# Shaping a nanobody interface against a DUF3788 family protein

The target was a DUF3788 family protein from a Saprospiraceae bacterium.

Target sequence: MSEEPVISVFQDKDQMPDAQGLKIQLEDTYAYWNNIHDFVLDHYPKAVELWSFFSKKYGWGYRLKDKRRAIIYLTPYSGYFVVTMLFGPRALASVYASDIDPWIKKTLEEGKQYPEGKVLRIPVKDATWLDSIKKLIAIKLAF

Starting nanobody: DVQLVESGGGLVQPGGSLRLSCAASESIEDIPLVAWYRQGPGEQRELVAVIFKLGFTIYADSVKGRFTISRDNAKNMVYLLMSNLRPEDTAVYYCNRPSKDPWGQGTQVTVSS

Predicted starting complex, target first:
């Protein structure tokens, strides 16, 4: 069971988020959302973007995916967003063995282990984790 | 579909250098990323380095500072330059991309005195 569910600021199932609404809610962090979005599509053009209404409890979430899996989930909050990524066993081993920021490795080590792997959630409130998120995307795309 | 063929492996002494080549059968300009992996005797295949088409790279801690991944789109080549080689680098090395299911034959690197 997830320890910290993500709950989107967009809660109306009949109103899929658009760029204007997203920009208003994310405020200054909209630029970081676009930076991550553009990074994935520039480096993995077969990625497909998708808004999904997960439930009345969790609201609208955004993901970039291919045919096999979600690459990255982005959950909008007021003034920031949360990146969610699932790492299967091989990708997870590569994260630990890579030059990724030690704080990320510690967060994953302390997180709950599921049979499918581990879930990493990173609040994006400023530029602190952008490079780490890009490295994580690279590792996930290698698997 | 694009075929990736590894070459350049061999026997080298500790501290030596070697450059592996990954030759593509078609243009690599539109391939989003290429990665080098390795598998030592009795070990699982591990990620060594990744290069994106726009130049972003990542390395395993064990090789950072010693290995350099690069790509030459004009030659349809991806390279892994390995310096200051150690016995622990002994493995079969593979290059692959995320859409390719089958692995190639790989190229053997043996670091031994």
């Amino acid at each position: 069971m997830s320890e910290e569910p993500v709950i989107s600021v967009f809660q109306d199932k009949d109103q899929m988020p658009d760029a204007q609404g997203l920009k208003i809610q994310l405020e200054d962090t909209y630029a970081y959302w676009n930076n991550i979005h553009d990074f994935v599509l520039d480096h993995y053009p077969k990625a497909v973007e998708l808004w999904s209404f997960f439930s009345k409890k969790y609201g609208w979430g955004y993901r970039l995916k291919d045919k096999r899996r979600a690459i990255i989930y982005l959950t909008p909050y007021s003034g920031y967003f949360v990146v969610t990524m699932l790492f299967g066993p091989r990708a997870l081993a590569s994260v630990y063995a890579s030059d990724i920021d030690p704080w990320i490795k510690k967060t994953l080590e302390e997180g709950k282990q599921y049979p499918e792997g581990k879930v990493l959630r990173i609040p994006v409130k400023d530029a602190t984790w952008l490079d780490s998120i890009k490295k994580l995307i690279a590792i996930k795309l290698a698997f | 579909d694009v075929q990736l063929v590894e070459s350049g492996g061999g026997l080298v002494q500790p501290g030596g250098s070697l450059r592996l080549s990954c030759a593509a059968s078609e243009s690599i300009e539109d391939i989003p990323l290429v990665a080098w992996y390795r598998q030592g005797p009795g070990e699982q295949r591990e990620l060594v380095a990744v290069i994106f088409k726009l130049g972003f790279t990542i390395y395993a801690d064990s090789v950072k500072g010693r290995f350099t991944i690069s790509r030459d789109n004009a030659k349809n080549m991806v390279y892994l330059l390995m310096s200051n080689l150690r016995p622990e680098d002994t493995a079969v090395y593979y290059c692959n991309r995320p859409s390719k299911d089958p692995w190639g034959q790989g190229t053997q690197v043996t670091v031994s005195s």

The site on the target centred on two helical stretches, Phe39 to His43 and Asp131 to Ala142, whose nonpolar side chains were bordered by loops and charged residues. Numbering is sequential along each chain and follows no antibody scheme. Nothing was measured in a laboratory: every structure was predicted, and every effect was judged from the computed interface.

## 1. Pro32→Leu/Leu54→Met/Ser99→Asp

The starting nanobody served as the first working design. Its Pro32, in CDR1, rested against target Tyr44 and Pro45, and Leu54, in CDR2, against target Asp42 and His43. Ser99, in CDR3, had no consistent partner.

The replacements were expected to hurt and were dropped. Leu32 additionally reached target Lys46, but Met54 only grazed its partners and the new aspartate found none. Looser packing at position 54 may have been the cost.

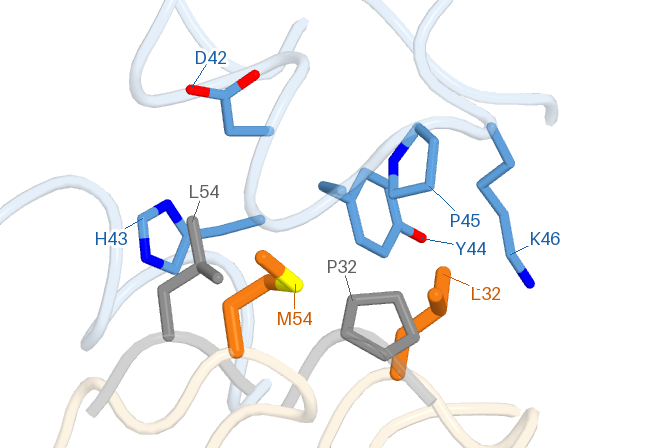
Pro32→Leu/Leu54→Met beside target Asp42 to Lys46, with old side chains gray, new ones orange and target residues blue. Only one of the repeated predictions is pictured each time, with dashes for its possible hydrogen bonds; the discussion ignores those that don't recur across predictions.

## 2. Leu33→Trp/Leu54→His

Binder Leu33, in CDR1, lay against target Leu141, while Leu54 covered target Asp42 and His43.

This variant was expected to be a much weaker binder and was discarded. It could not be placed reliably on the target, so its contacts were unknown. Tryptophan may have been too bulky, or histidine too polar, for a space that held leucine.

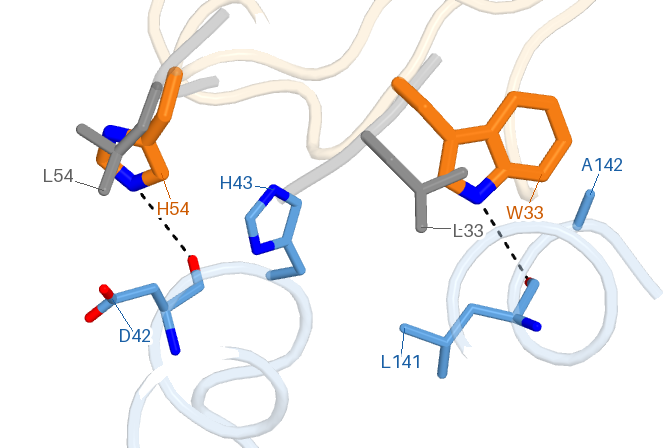
Leu33→Trp/Leu54→His with target Asp42, His43, Leu141 and Ala142.

## 3. Tyr59→His/Pro98→Trp

Tyr59, in CDR2, only brushed target Ser98 and Asp99, and Pro98, in CDR3, just reached target Leu141.

The pair was expected to hurt badly, leaving the working design unchanged. No dependable complex emerged. A lightly touching residue need not have room around it, and the large indole may have crowded the end of the target helix.

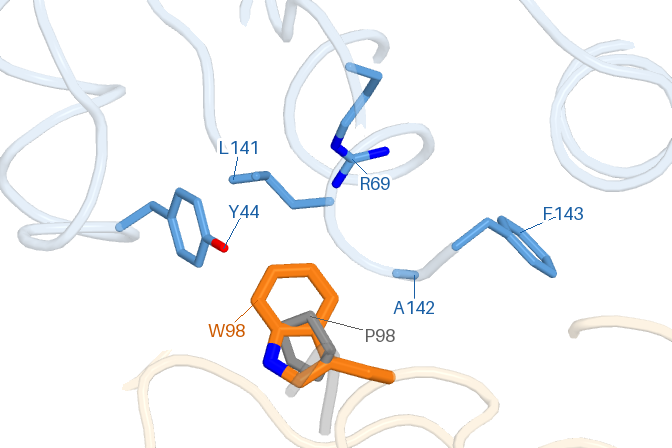
Pro98→Trp near target Tyr44, Arg69 and Leu141 to Phe143.

## 4. Lys53→Arg/Pro98→Asn

Binder Lys53, in CDR2, made glancing contact with target Asp42 and Pro45, as Pro98 did with target Leu141.

Together the replacements were expected to help greatly, and both entered the working design. Arg53 hydrogen-bonded to the backbone of target Asp42 and lay against His43 and Pro45. Asn98 settled against target Ala142, with which binder Ser99 now formed a backbone-to-backbone hydrogen bond. Arginine's broad guanidinium group plausibly suited the helix end, while removing proline may have freed CDR3 to align its backbone. Neither replacement was tested alone.

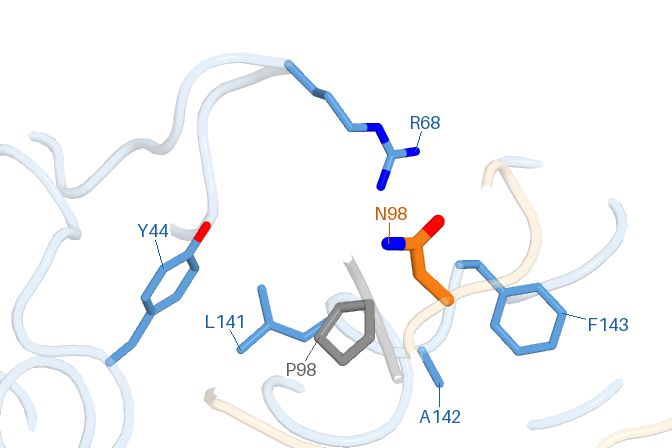
Pro98→Asn near target Tyr44, Arg68 and Leu141 to Phe143.

## 5. Leu54→Arg/Gly55→Val

Binder Leu54 lay against target Asp42 and His43, now with a backbone hydrogen bond to the latter. Its CDR2 neighbour Gly55 skimmed the same histidine.

A weaker binder was expected, and the pair was not kept. Neither new residue held a lasting contact, and binder Phe52 lost target Ile137 and Leu141, although Tyr59 gained a backbone hydrogen bond with target Asp99. Glycine permits turns that valine resists, so the loop may have been reshaped.

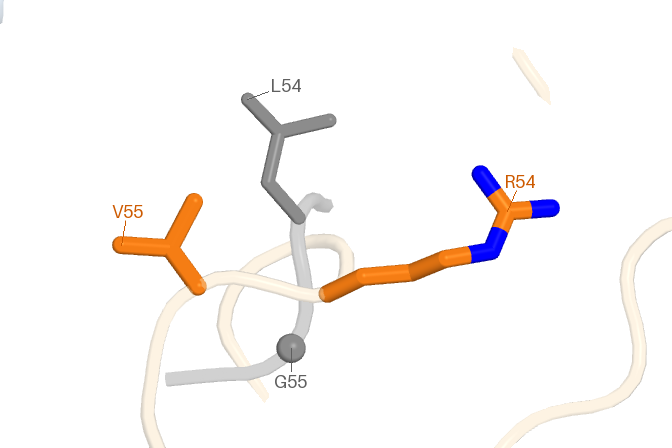
Leu54→Arg/Gly55→Val, with the old binder laid onto the new pose and no target residue near enough to draw.

## 6. Leu54→His/Lys100→Gln

Binder Leu54 again started against target Asp42 and His43. Lys100, in CDR3, lay along target Arg68, close to the similarly charged Arg90.

These replacements were expected to hurt severely and were set aside. Yet His54 hydrogen-bonded to the backbone of target Asp42, and Gln100 to that of target Phe143. Binder Phe52 and Arg53 lost their packing with target Ile137 and His43, respectively, which perhaps outweighed the added bonds.

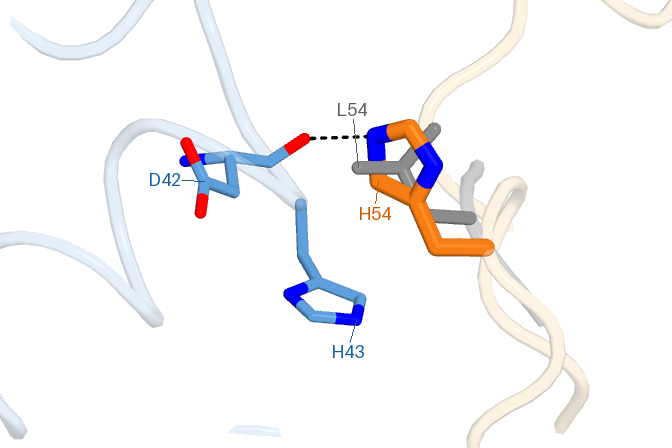
Leu54→His beside target Asp42 and His43.

## 7. Asn98→Leu/Ser99→Thr

Binder Asn98 touched target Ala142. Ser99 hydrogen-bonded to target Arg90 and to the backbones of Ala142 and Phe143.

The variant was expected to bind far more weakly, so the working design stood. Its position on the target was uncertain. Leucine's nonpolar bulk, or threonine's branch next to the backbone, may have disturbed the close approach of CDR3.

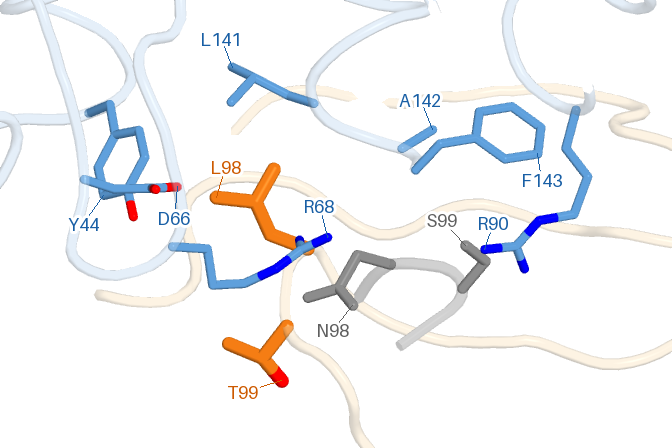
Asn98→Leu/Ser99→Thr laid onto the earlier design's pose, near target Arg90, Ala142 and Phe143.

## 8. Arg53→Tyr/Phe56→Ile

Binder Arg53 bonded to the backbone of target Asp42. Phe56, also in CDR2, rested against target Phe39, Lys134 and Lys135.

The pair was expected to do considerable harm and was abandoned. No trustworthy arrangement was predicted. Tyrosine probably could not reproduce arginine's hydrogen bonding, and isoleucine lacked a flat ring to lay against the target's phenylalanine and lysine stems.

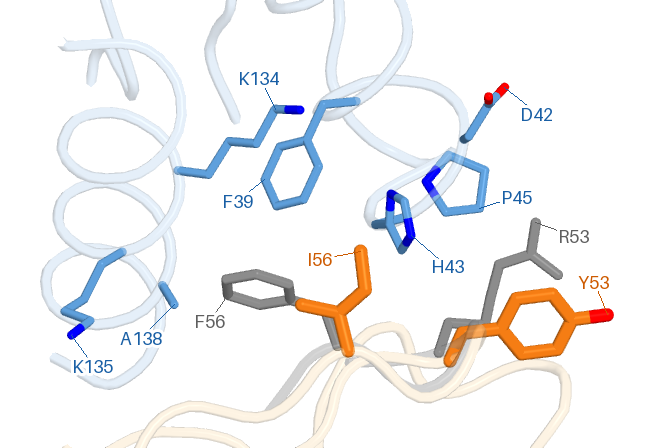
Arg53→Tyr/Phe56→Ile with target Phe39, Asp42, His43, Lys134 and Lys135.

## 9. Arg97→Tyr/Ser99→Ile

In CDR3, Arg97 scarcely reached target Leu141, whereas Ser99 bonded to target Arg90, Ala142 and Phe143.

A much weaker binder was expected, and neither replacement was retained. The complex was too uncertain to read. Isoleucine removed serine's hydroxyl and, like threonine, branched near the backbone, a possible shared problem, though Tyr97 could also have contributed.

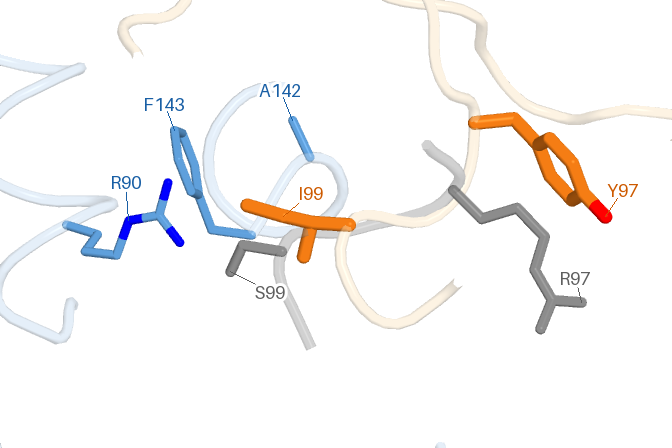
Arg97→Tyr/Ser99→Ile near target Arg90, Ala142 and Phe143.

## 10. Pro32→Ser/Lys100→Asp

Binder Pro32 touched target Tyr44, and Lys100 sat by target Arg68 and Arg90.

The combination was expected to hurt greatly and was dropped. Ser32 kept the tyrosine contact, and Asp100 formed salt bridges with both arginines. However, binder Arg53 no longer lay against target His43 and Pro45, nor Phe52 against target Ile137. Salt bridges carry a cost in shedding water, and these may have returned too little to offset the lost packing.

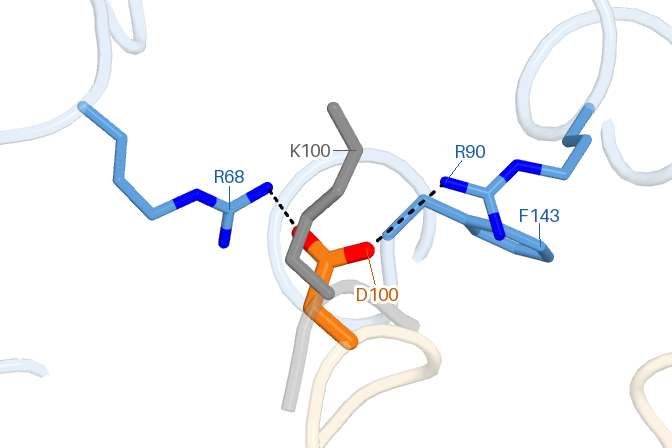
Lys100→Asp with target Arg68, Arg90 and Phe143.

## 11. Ile58→Val/Ser99→Asp

Ile58, in CDR2, leaned on target Lys135 and Ile139. Binder Ser99 held its hydrogen bonds to target Arg90, Ala142 and Phe143.

This variant was expected to be a stronger binder and became the working design. Val58 kept the same partners. Binder Asp99 formed a salt bridge with target Arg90 while preserving the backbone bond to Ala142, and binder Lys100 gained a hydrogen bond to the backbone of target Phe143.

The charge pair was a likely contributor, though it was not isolated. The same aspartate had found no partner in trial 1, when binder residue 98 was still proline, suggesting that the loop first had to be positioned.

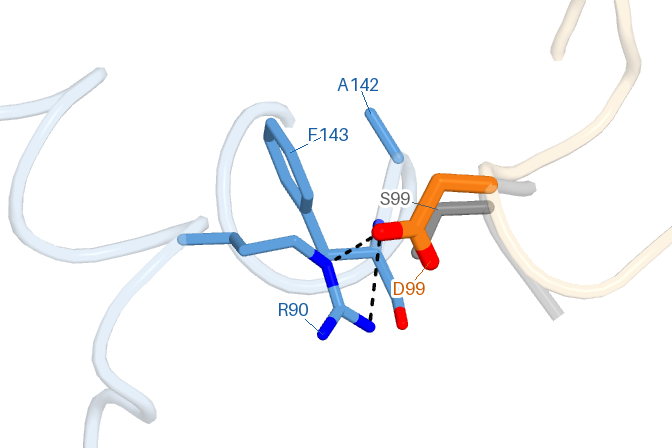
Ser99→Asp with target Arg90, Ala142 and Phe143.

## 12. Asn98→Asp/Lys100→Asp

Binder Asn98 met target Ala142, while Lys100 contacted target Arg68 and the Phe143 backbone.

These replacements were expected to hurt substantially and were not adopted. Asp98 stayed against target Ala142, and Asp100 paired with target Arg68 but lost the backbone bond. CDR2 also gave up contacts with target His43 and Ile137. Three consecutive aspartates may have repelled one another and shifted the binder.

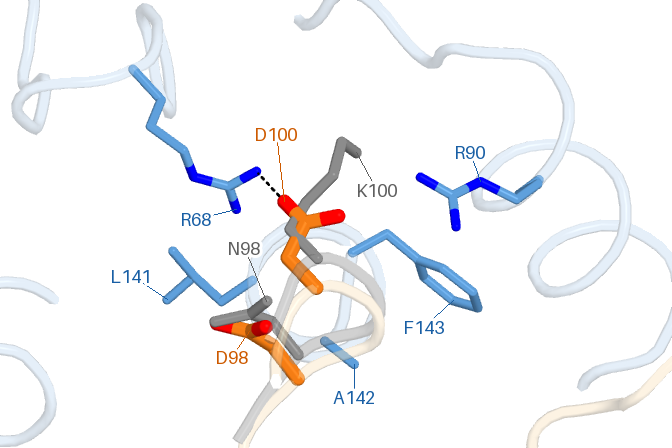
Asn98→Asp/Lys100→Asp near target Arg68, Arg90 and Leu141 to Phe143.

## 13. Leu54→Tyr/Phe56→Ile

Binder Leu54 engaged target Asp42 and His43, and Phe56 spanned target Phe39, Lys134 and Lys135.

Far weaker binding was expected, so both original residues stayed. Tyr54 retained only packing with target His43, without the backbone hydrogen bond, and Ile56 no longer reached target Lys135. Both new side chains were largely hydrophobic, which suggested that shape mattered as well.

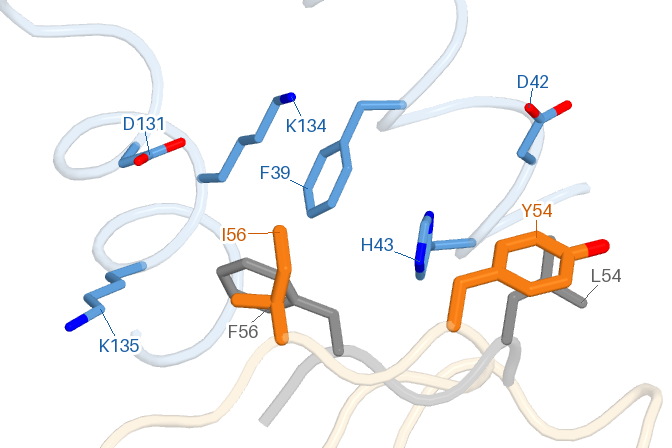
Leu54→Tyr/Phe56→Ile with target Phe39, Asp42, His43, Lys134 and Lys135.

## 14. Leu33→Lys/Arg53→Tyr/Tyr59→Lys

Binder Leu33 covered target Leu141 and Ala142, Arg53 engaged target Asp42, His43 and Pro45, and Tyr59 lightly touched target Ser98 and Asp99.

The set was expected to hurt badly and was rejected. The prediction settled on no reliable binding mode. Placing a lysine on a nonpolar patch and removing arginine's hydrogen bond were both plausible causes.

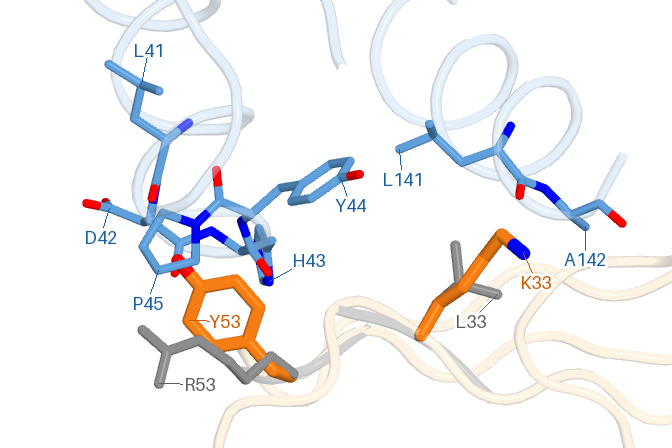
Leu33→Lys/Arg53→Tyr laid onto the earlier design's pose, near target Asp42, His43, Pro45, Leu141 and Ala142.

## 15. Phe56→Lys/Val58→Gln

Binder Phe56 and Val58 together covered target Phe39, Lys134, Lys135 and Ile139.

The result was expected to be a far weaker binder, and the working design was unchanged. No convincing placement was found. Polar side chains probably suited this surface poorly, especially a positive charge beside the target's lysines.

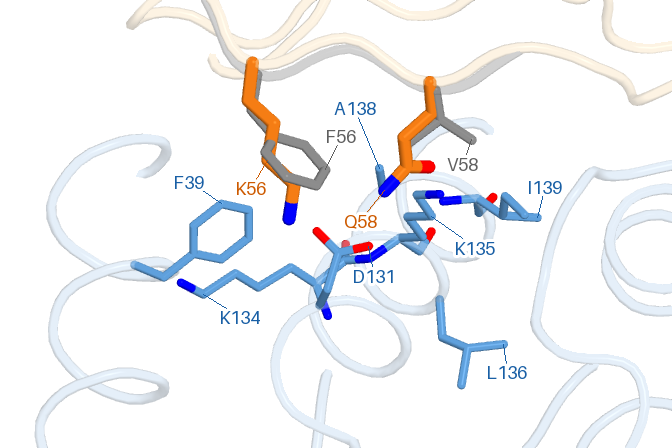
Phe56→Lys/Val58→Gln laid onto the earlier design's pose, near target Phe39, Lys134, Lys135 and Ile139.

## 16. Pro32→Val/Phe52→Leu/Lys100→Arg

Binder Pro32 touched target Tyr44. Phe52, in CDR2, nestled among target Phe39, His43, Ile137, Ala138 and Leu141, and binder Lys100 met target Arg68 and the Phe143 backbone.

The three replacements were expected to help and were carried forward. Val32 kept target Tyr44, while Leu52 retained only target Phe39, His43 and Ala138. Arg100 preserved the backbone bond and added packing against target Phe143, despite the nearby positive charges of Arg68 and Arg69. Binder Arg53 gained a hydrogen bond to the backbone of target His43. The smaller leucine may have let CDR2 settle differently, but the contributions could not be separated.

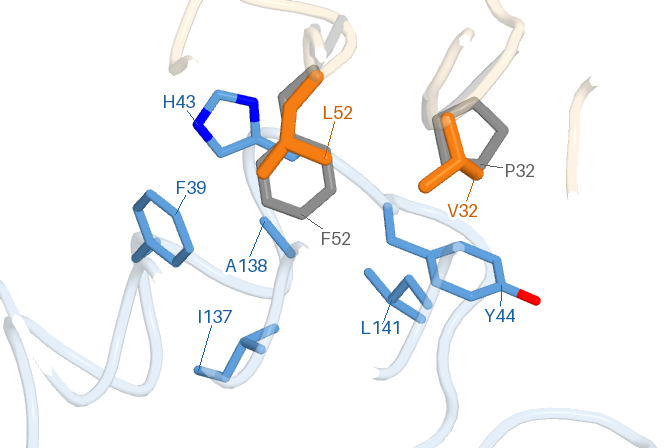
Pro32→Val/Phe52→Leu with target Phe39, His43, Tyr44, Ile137, Ala138 and Leu141.

## What the predictions favored

The best design came from trial 16 and carried Pro32→Val/Phe52→Leu/Lys53→Arg/Ile58→Val/Pro98→Asn/Ser99→Asp/Lys100→Arg. Its interface was confidently modelled, and it was expected to be a much stronger binder than the start.

Final sequence: DVQLVESGGGLVQPGGSLRLSCAASESIEDIVLVAWYRQGPGEQRELVAVILRLGFTVYADSVKGRFTISRDNAKNMVYLLMSNLRPEDTAVYYCNRNDRDPWGQGTQVTVSS

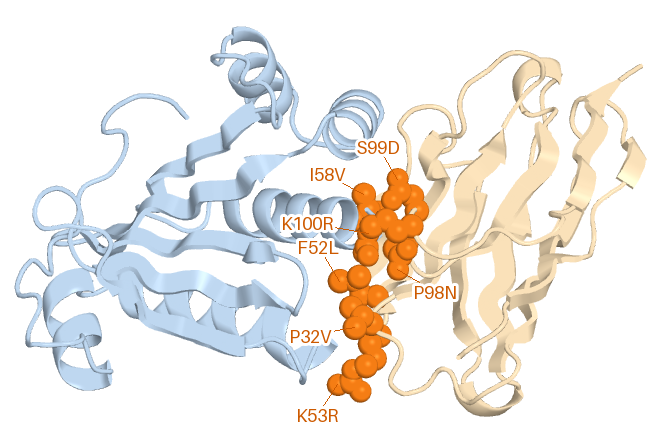
The final complex, with the target pale blue, the binder pale orange and side chains that differ from the start as orange spheres.

Because replacements always came in groups, the preferences at single positions remained inferences. Over the target helices, the predictions favored fitted nonpolar side chains on the binder: leucine at 33, 52 and 54, phenylalanine at 56, and valine at 32 and 58. The unchanged framework extended this surface, with Tyr37 and Leu47 meeting target Ala142, and Asp61 and Lys64 forming salt bridges with target Lys105 and Asp99, respectively.

At the helix ends, they favored hydrogen bonds to the target backbone. Binder Arg53 served target Asp42 and His43, while Asn98, Asp99 and Arg100 formed a CDR3 segment that engaged target Ala142, Phe143 and the side chain of Arg90.

The predictions disfavored every variant that replaced binder Leu33, Leu54 or Phe56. The same held for tyrosine at 53, large hydrophobic residues or aspartate at 98, threonine or isoleucine at 99, and loss of the positive charge at 100, even beside the target's arginines. New polar contacts were favored only when CDR2 also kept its packing against target His43.